User: The target is a DUF4376 domain-containing protein from Devosiaceae: MAEDWSKVAQEVEAALASIGDVSQPNGYPATIRRVVPGTPDPSTPWIPTEPTITYTPVIALQSDKELRDINGTLIGMTKRTVTISGAAGIAPTDDDTILLGEALTFADAADDATHAWEEIQAVRALSPAGIAVLYDLDLAL
The starting design is a 90-residue minibinder: SKERERERERYKRPLERLKDRLLKDKKRQKKDAYIYYKRKIKEVRREGGGEEGAEEEIEELEEEMEEILEAYDERREKLEKRMDRILERV

Folding the sequences together gives this model.
């Protein structure tokens, strides 16, 4: 069963990739951005080092839900949930941000501030036997 | 046992939700394509005023639309079979 879960994750990735329309055959592009704090140089520990920023292209399926109170009154905000495969190449965290609609590479880092990075509020993993099959990401409003 | 069945249901439920969301998105894509072609045909009909060239263009658009809508149906069926295969492994 454990070896089958990584194959299931690969099949989930393929399913996400297959959702593309006839003009966009590779699924919905997105990018997960991670900021890793720099490690100070021991010889000059008072000088802060620059953080490392990574960009991981992923295939993401967005799901929006209307938010309603117990009386059914629309409160005007949709909750946004994004699903990626466990085989996407990154295990996202709530410290990461995500850009929907565009797959960026490290070469695009100079334009980082021009993109609409969204905060990840929560991450839920489906991880049978410790092997991630998919992640559900709850985004900020 | 009931515990084993509950564990399988726990793993299956998120995958079943994923299947439903994927199929729903594919249906939406098909609907959007249909609307796009109907709008294009309406524009050609309005601008062409019944000319023979306009009728030929409309026929080409209708044939193209049928091919595209069928392609979406085929992709949706393939996706459903993939998700069913995933769910059988659980």
């Amino acid at each position: 069963m454990a070896e089958d879960w990584s194959k299931v994750a690969q099949e989930v990735e393929a399913a996400l990739a297959s959702i593309g329309d006839v003009s966009q055959p590779n699924g919905y592009p997105a990018t997960i951005r991670r900021v890793v704090p720099g490690t100070p140089d021991p010889s000059t520990p008072w000088i802060p080092t620059e953080p490392t920023i990574t960009y991981t292209p992923v295939i993401a399926l967005q799901s929006d839900k209307e938010l309603r109170d117990i009386n059914g009154t629309l409160i005007g905000m949709t909750k946004r949930t994004v699903t990626i495969s466990g085989a996407a190449g990154i295990a996202p965290t709530d410290d990461d941000t995500i850009l929907l609609g565009e797959a960026l590479t490290f070469a695009d880092a100079a334009d980082d501030a021009t993109h609409a990075w969204e905060e990840i509020q929560a991450v839920r993993a489906l991880s049978p036997a410790g092997i991630a099959v998919l992640y559900d990401l709850d985004l900020a409003l | 046992s009931k515990e084993r069945e509950r564990e399988r249901e726990r793993y299956k439920r998120p995958l079943e939700r994923l299947k439903d969301r994927l199929l729903k998105d594919k249906k939406r894509q098909k609907k959007d394509a249909y609307i796009y072609y109907k709008r294009k045909i309406k524009e050609v009909r309005r601008e062409g005023g019944g000319e023979e060239g306009a009728e030929e263009e409309i026929e080409e658009l209708e044939e193209e639309m049928e091919e595209i809508l069928e392609a979406y149906d085929e992709r949706r069926e393939k996706l459903e079979k993939r998700m069913d295969r995933i769910l059988e492994r659980v």
Where does it sit?

Expert: Two binder helices lie across the target's helical stretch from W5 to S18, the following loop through Y28, and nearby residues including L61, T83 and L126. All structures and outcomes here are computed, with no experiment behind them. Each design is compared with the incumbent, the best so far.

User: Binder R89, on helix 2, touches target V8 near the like-charged K7. Say we engineer in R89I: gain, loss, or no real change?

Expert: No real change is predicted. Isoleucine keeps the V8 contact, and removing the charge is apparently not enough.

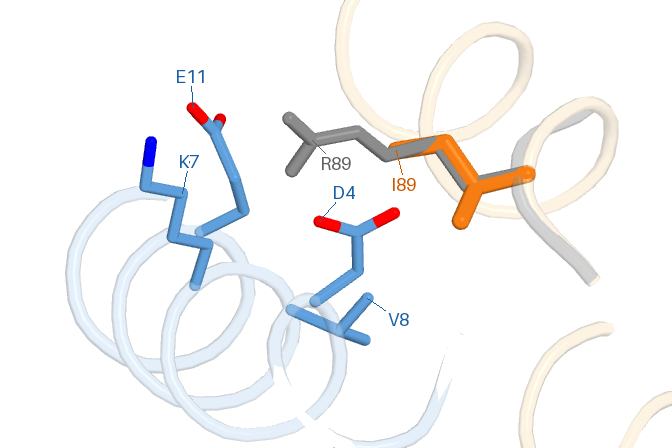
R89I near target K7, V8 and E11, with the old side chain gray, the new one orange and the target blue. Throughout, dashed lines are the polar contacts of just the one model drawn; only those that persist from model to model count as bonds in the text.

User: Binder R75, on helix 2, hydrogen-bonds to target D21's backbone and rests on V22. What is the net effect of R75Y?

Expert: A large predicted loss. The binder cannot be placed reliably, perhaps because a rigid ring fits poorly against this loop.

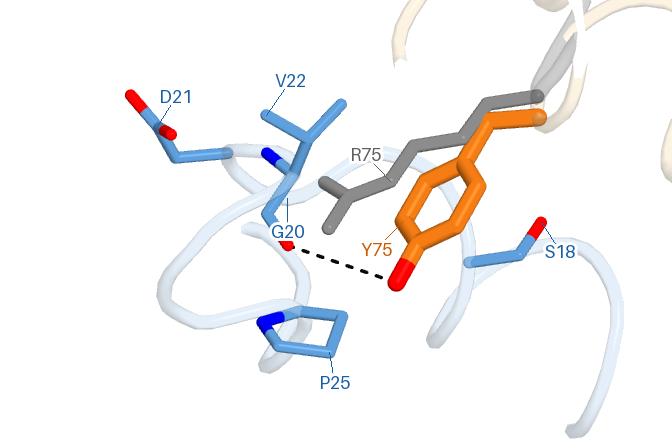
R75Y beside target G20, D21 and V22.

User: On binder helix 1, D25 touches and hydrogen-bonds to target Y28, while K26 contacts I19 and bonds to the S18–G20 backbone. Would D25H with K26Q hurt?

Expert: No, the pair should help, and it becomes the incumbent. H25 retains the Y28 contacts, and Q26 keeps I19 and the S18 bond. Binder Q29 gains contacts with target G20, and binder R21 trades its D136 salt bridge for a bond to S63. Neither mutation can be credited alone.

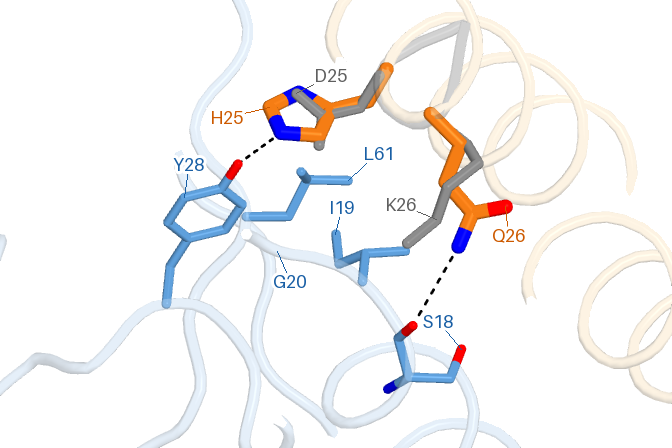
D25H and K26Q near target S18, I19 and Y28.

User: Binder A71, on helix 2, touches target V22. Would A71I mature affinity?

Expert: No, predicted affinity stays flat. Isoleucine meets the same valine, so the extra bulk seems to add little.

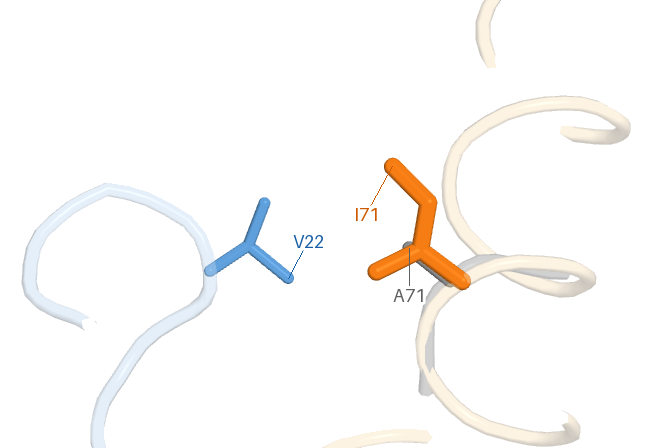
A71I beside target V22.

User: Binder Q26 bonds to target S18's backbone and lies against I19. With Q26Y, is it gain, loss or neither?

Expert: A predicted loss. Tyrosine keeps both contacts, but binder Q29, I68 and R75 each lose a contact with the target's G20–V22 stretch. The ring may nudge its neighbours away.

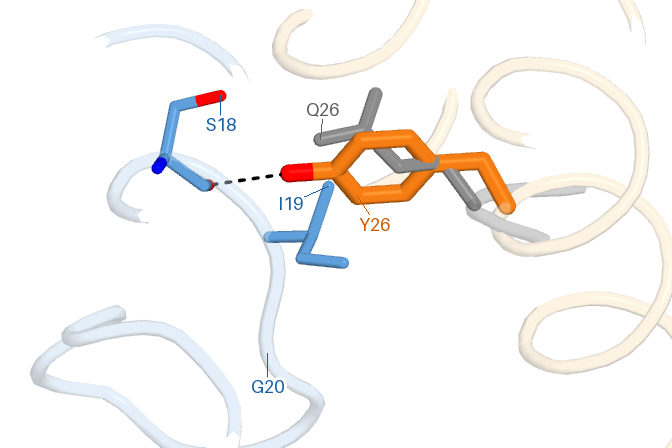
Q26Y near target S18, I19 and G20.

User: Binder R82, on helix 2, forms a salt bridge with target E11 and covers A14 and A15. What does R82G do overall?

Expert: It brings a net loss in modelled binding. Glycine makes no lasting contact, although binder R89 takes up a bridge to E11. Lost packing and glycine's tendency to loosen helices are plausible causes.

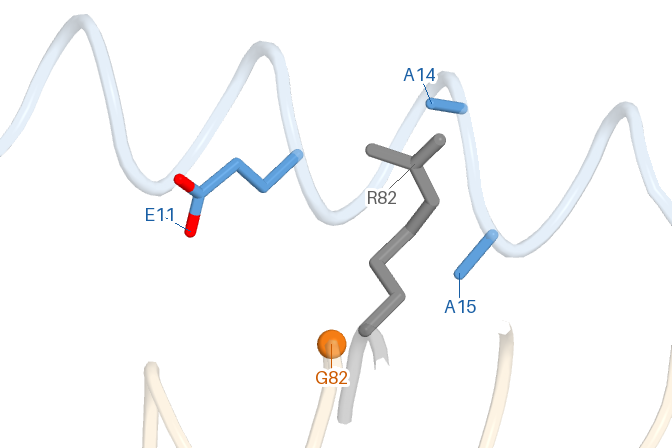
R82G opposite target E11, A14 and A15.

User: Binder L79, on helix 2, sits against target A15. Would L79Y hurt?

Expert: Yes, it's predicted to hurt badly. Tyrosine contacts I19 instead, and binder Q26 and Q29 lose their bonds to the target backbone, though binder R21 regains its bridge. The ring is probably too big here.

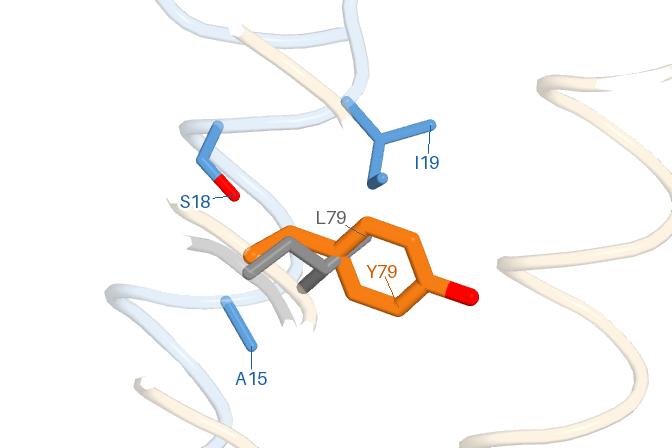
L79Y near target A15, S18 and I19.

User: Binder Y11, on helix 1, contacts target W5, L126 and P128. Is Y11Q affinity-maturing?

Expert: No, computed affinity holds level. Glutamine keeps only L126, which suggests the ring is dispensable.

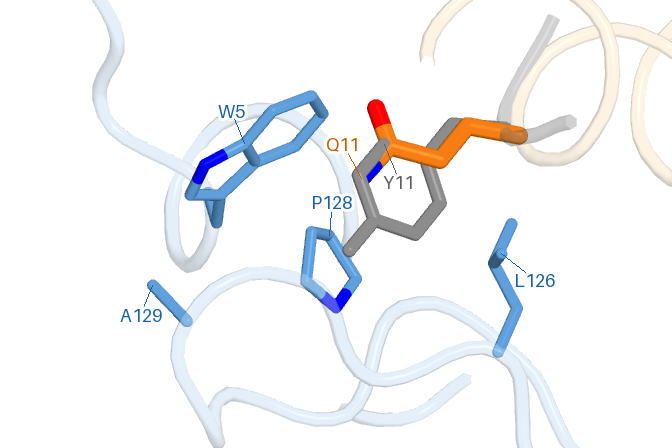
Y11Q among target W5, L126 and P128.

User: Binder V90, at the chain's end, touches target W5. Say we introduce V90T: gain, loss or neither?

Expert: No real change is expected. Threonine lets go of W5, while binder E7 gains a bond to target A129's backbone. The terminal contact seems to matter little.

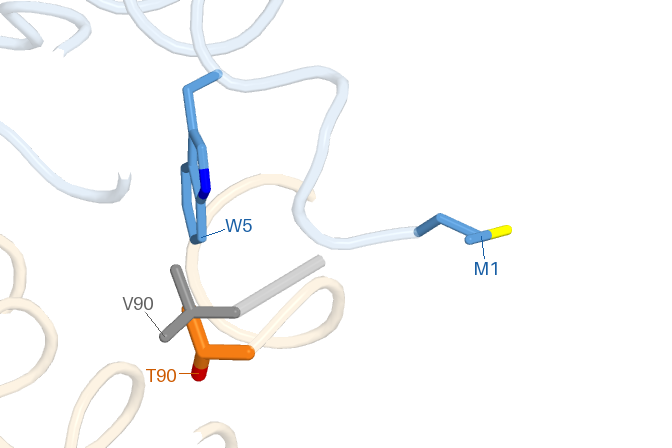
V90T near target M1 and W5.

User: In the incumbent, binder R75 bonds to the backbone of target S18, G20 and D21 and touches V22. What is the net effect of R75Q?

Expert: A net gain is predicted, making this the incumbent. Glutamine keeps the S18 and G20 bonds and the V22 contact. Binder L22 now reaches target L16, although binder Q26 loses its S18 bond. A shorter, still flexible hydrogen-bond donor may let the helices seat more closely.

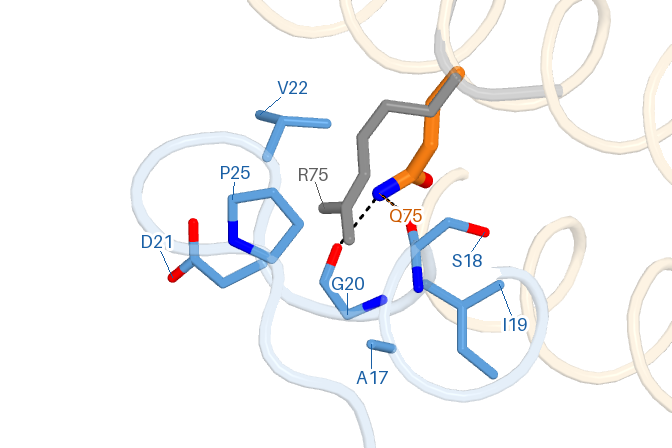
R75Q along the target's S18–V22 stretch.

User: Would Q75H, replacing the binder glutamine that holds target S18, G20 and V22, hurt?

Expert: Yes, it's predicted to hurt. Histidine touches V22 and P25 but drops the backbone bonds, and binder L22 loses target L16. As with tyrosine, a ring seems ill-suited to this backbone.

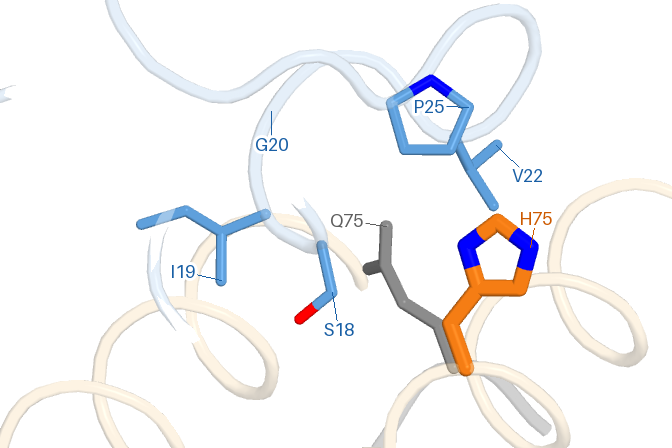
Q75H near target S18, G20, V22 and P25.

User: Binder L18, on helix 1, contacts target V12, and binder V90 contacts target W5. Would L18A with V90S mature affinity?

Expert: No, it sharply erodes predicted affinity. Alanine only grazes target L134, serine has no stable partner, and binder L22 loses target I19. Since V90T is tolerated, a hydrophobic gap at binder position 18 is the likelier cause, but neither mutation is tested alone.

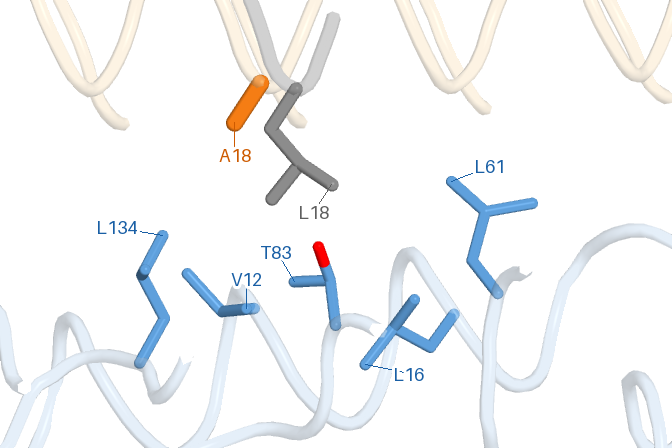
L18A near target V12, L16 and L134.

User: Binder L22, on helix 1, nestles among target L16, I19 and L61, while binder I68, on helix 2, touches target V22. Is L22I with I68V a gain, a loss or neither?

Expert: No real change is predicted. I22 keeps only I19, and V68 just brushes target V22. Binder H25 regains its contacts with target Y28, which may compensate.

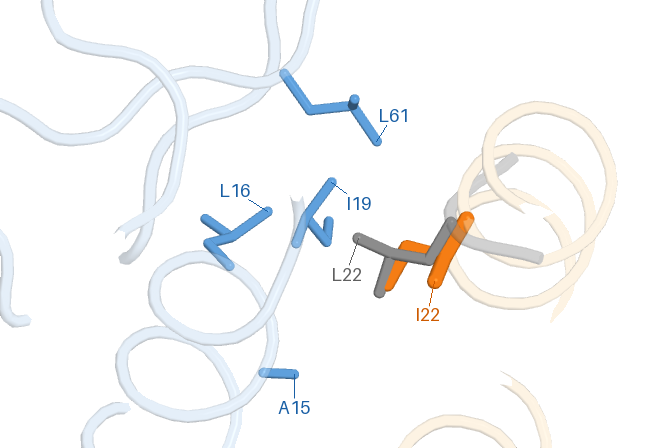
L22I among target L16, I19 and L61.

User: Binder L15, on helix 1, rests on target L126, and binder R85, on helix 2, skims target E11. What is the net effect of L15N with R85E?

Expert: A large predicted loss, with no dependable binding arrangement. Asparagine brings polarity to a hydrophobic patch, and glutamate puts negative charge near E11. Either or both could be responsible.

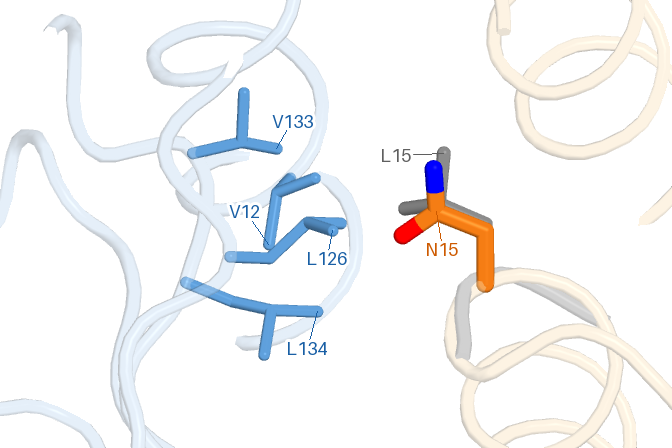
L15N, laid onto the earlier design's pose, near target V12, L126, V133 and L134.

User: Binder A71 still touches target V22. Would A71M hurt?

Expert: Yes, it is expected to. Methionine hardly meets V22, and binder R21, L22 and Q29 each lose a contact. Given that isoleucine is tolerated, length may be the problem.

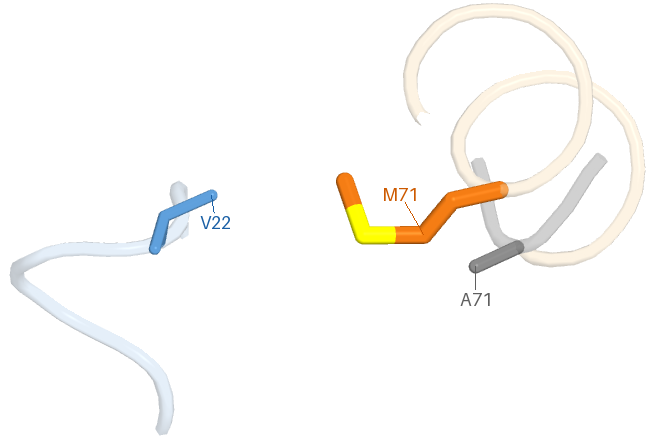
A71M beside target V22.

User: Binder K2, early in helix 1, has no persistent target contact. Does K2N mature affinity?

Expert: No, modelled affinity stays flat. Asparagine makes no lasting contact either, probably being too far away.

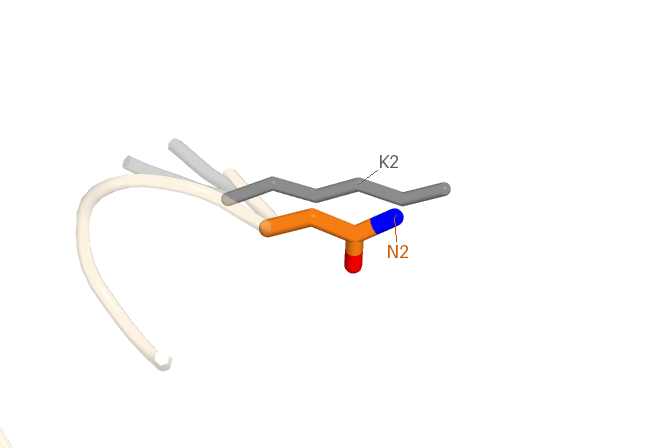
K2N, with no target residue close enough to draw.

User: Binder R89 leans on target V8. Say we engineer in R89M: gain, loss or neither?

Expert: A predicted gain, and a new incumbent. Methionine lies against both K7 and V8, although binder Y11 loses target L126. Isoleucine also removes the charge without benefit, so methionine's flexible reach to K7 is the likelier explanation.

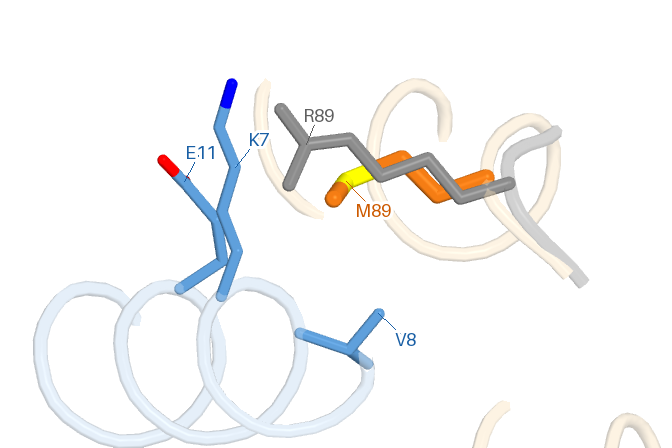
R89M near target K7, V8 and E11.

User: Which design is best overall?

Expert: The one carrying D25H, K26Q, R75Q and R89M. Its interface is confidently modelled and predicted to be far better than the starting one. Its sequence is: SKERERERERYKRPLERLKDRLLKHQKRQKKDAYIYYKRKIKEVRREGGGEEGAEEEIEELEEEMEEILEAYDEQREKLEKRMDRILEMV

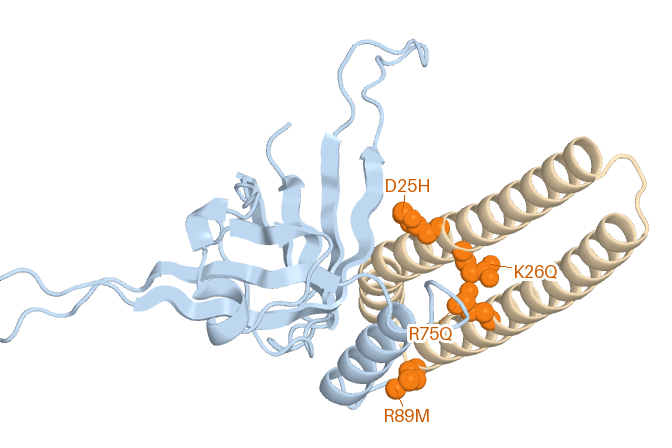
The whole final complex, with the target pale blue, the binder pale orange and the side chains that differ from the start as orange spheres.

User: What does this target want from a binder?

Expert: The predictions favor hydrophobic side chains of moderate size along the target's helix and its neighbouring patch. Binder L79 sits by target A15 and I19, and binder L22 among target L16, I19 and L61, though isoleucine passes there alongside I68V. Binder L15 and L18 also look worth keeping, on evidence from paired mutations only.

At the target's S18–G20 backbone, they favor a flexible polar side chain, with glutamine the best tried at binder position 75. Binder H25 and Q26 are favored as a pair. Target E11 suits an arginine at binder position 82, and target K7 and V8 suit methionine at binder position 89. Binder positions 2, 11 and 90 tolerate the polar swaps tried singly.

The predictions argue against tyrosine at binder positions 26, 75 and 79, histidine at 75, methionine at 71 and glycine at 82, and against the pairs L18A with V90S and L15N with R85E.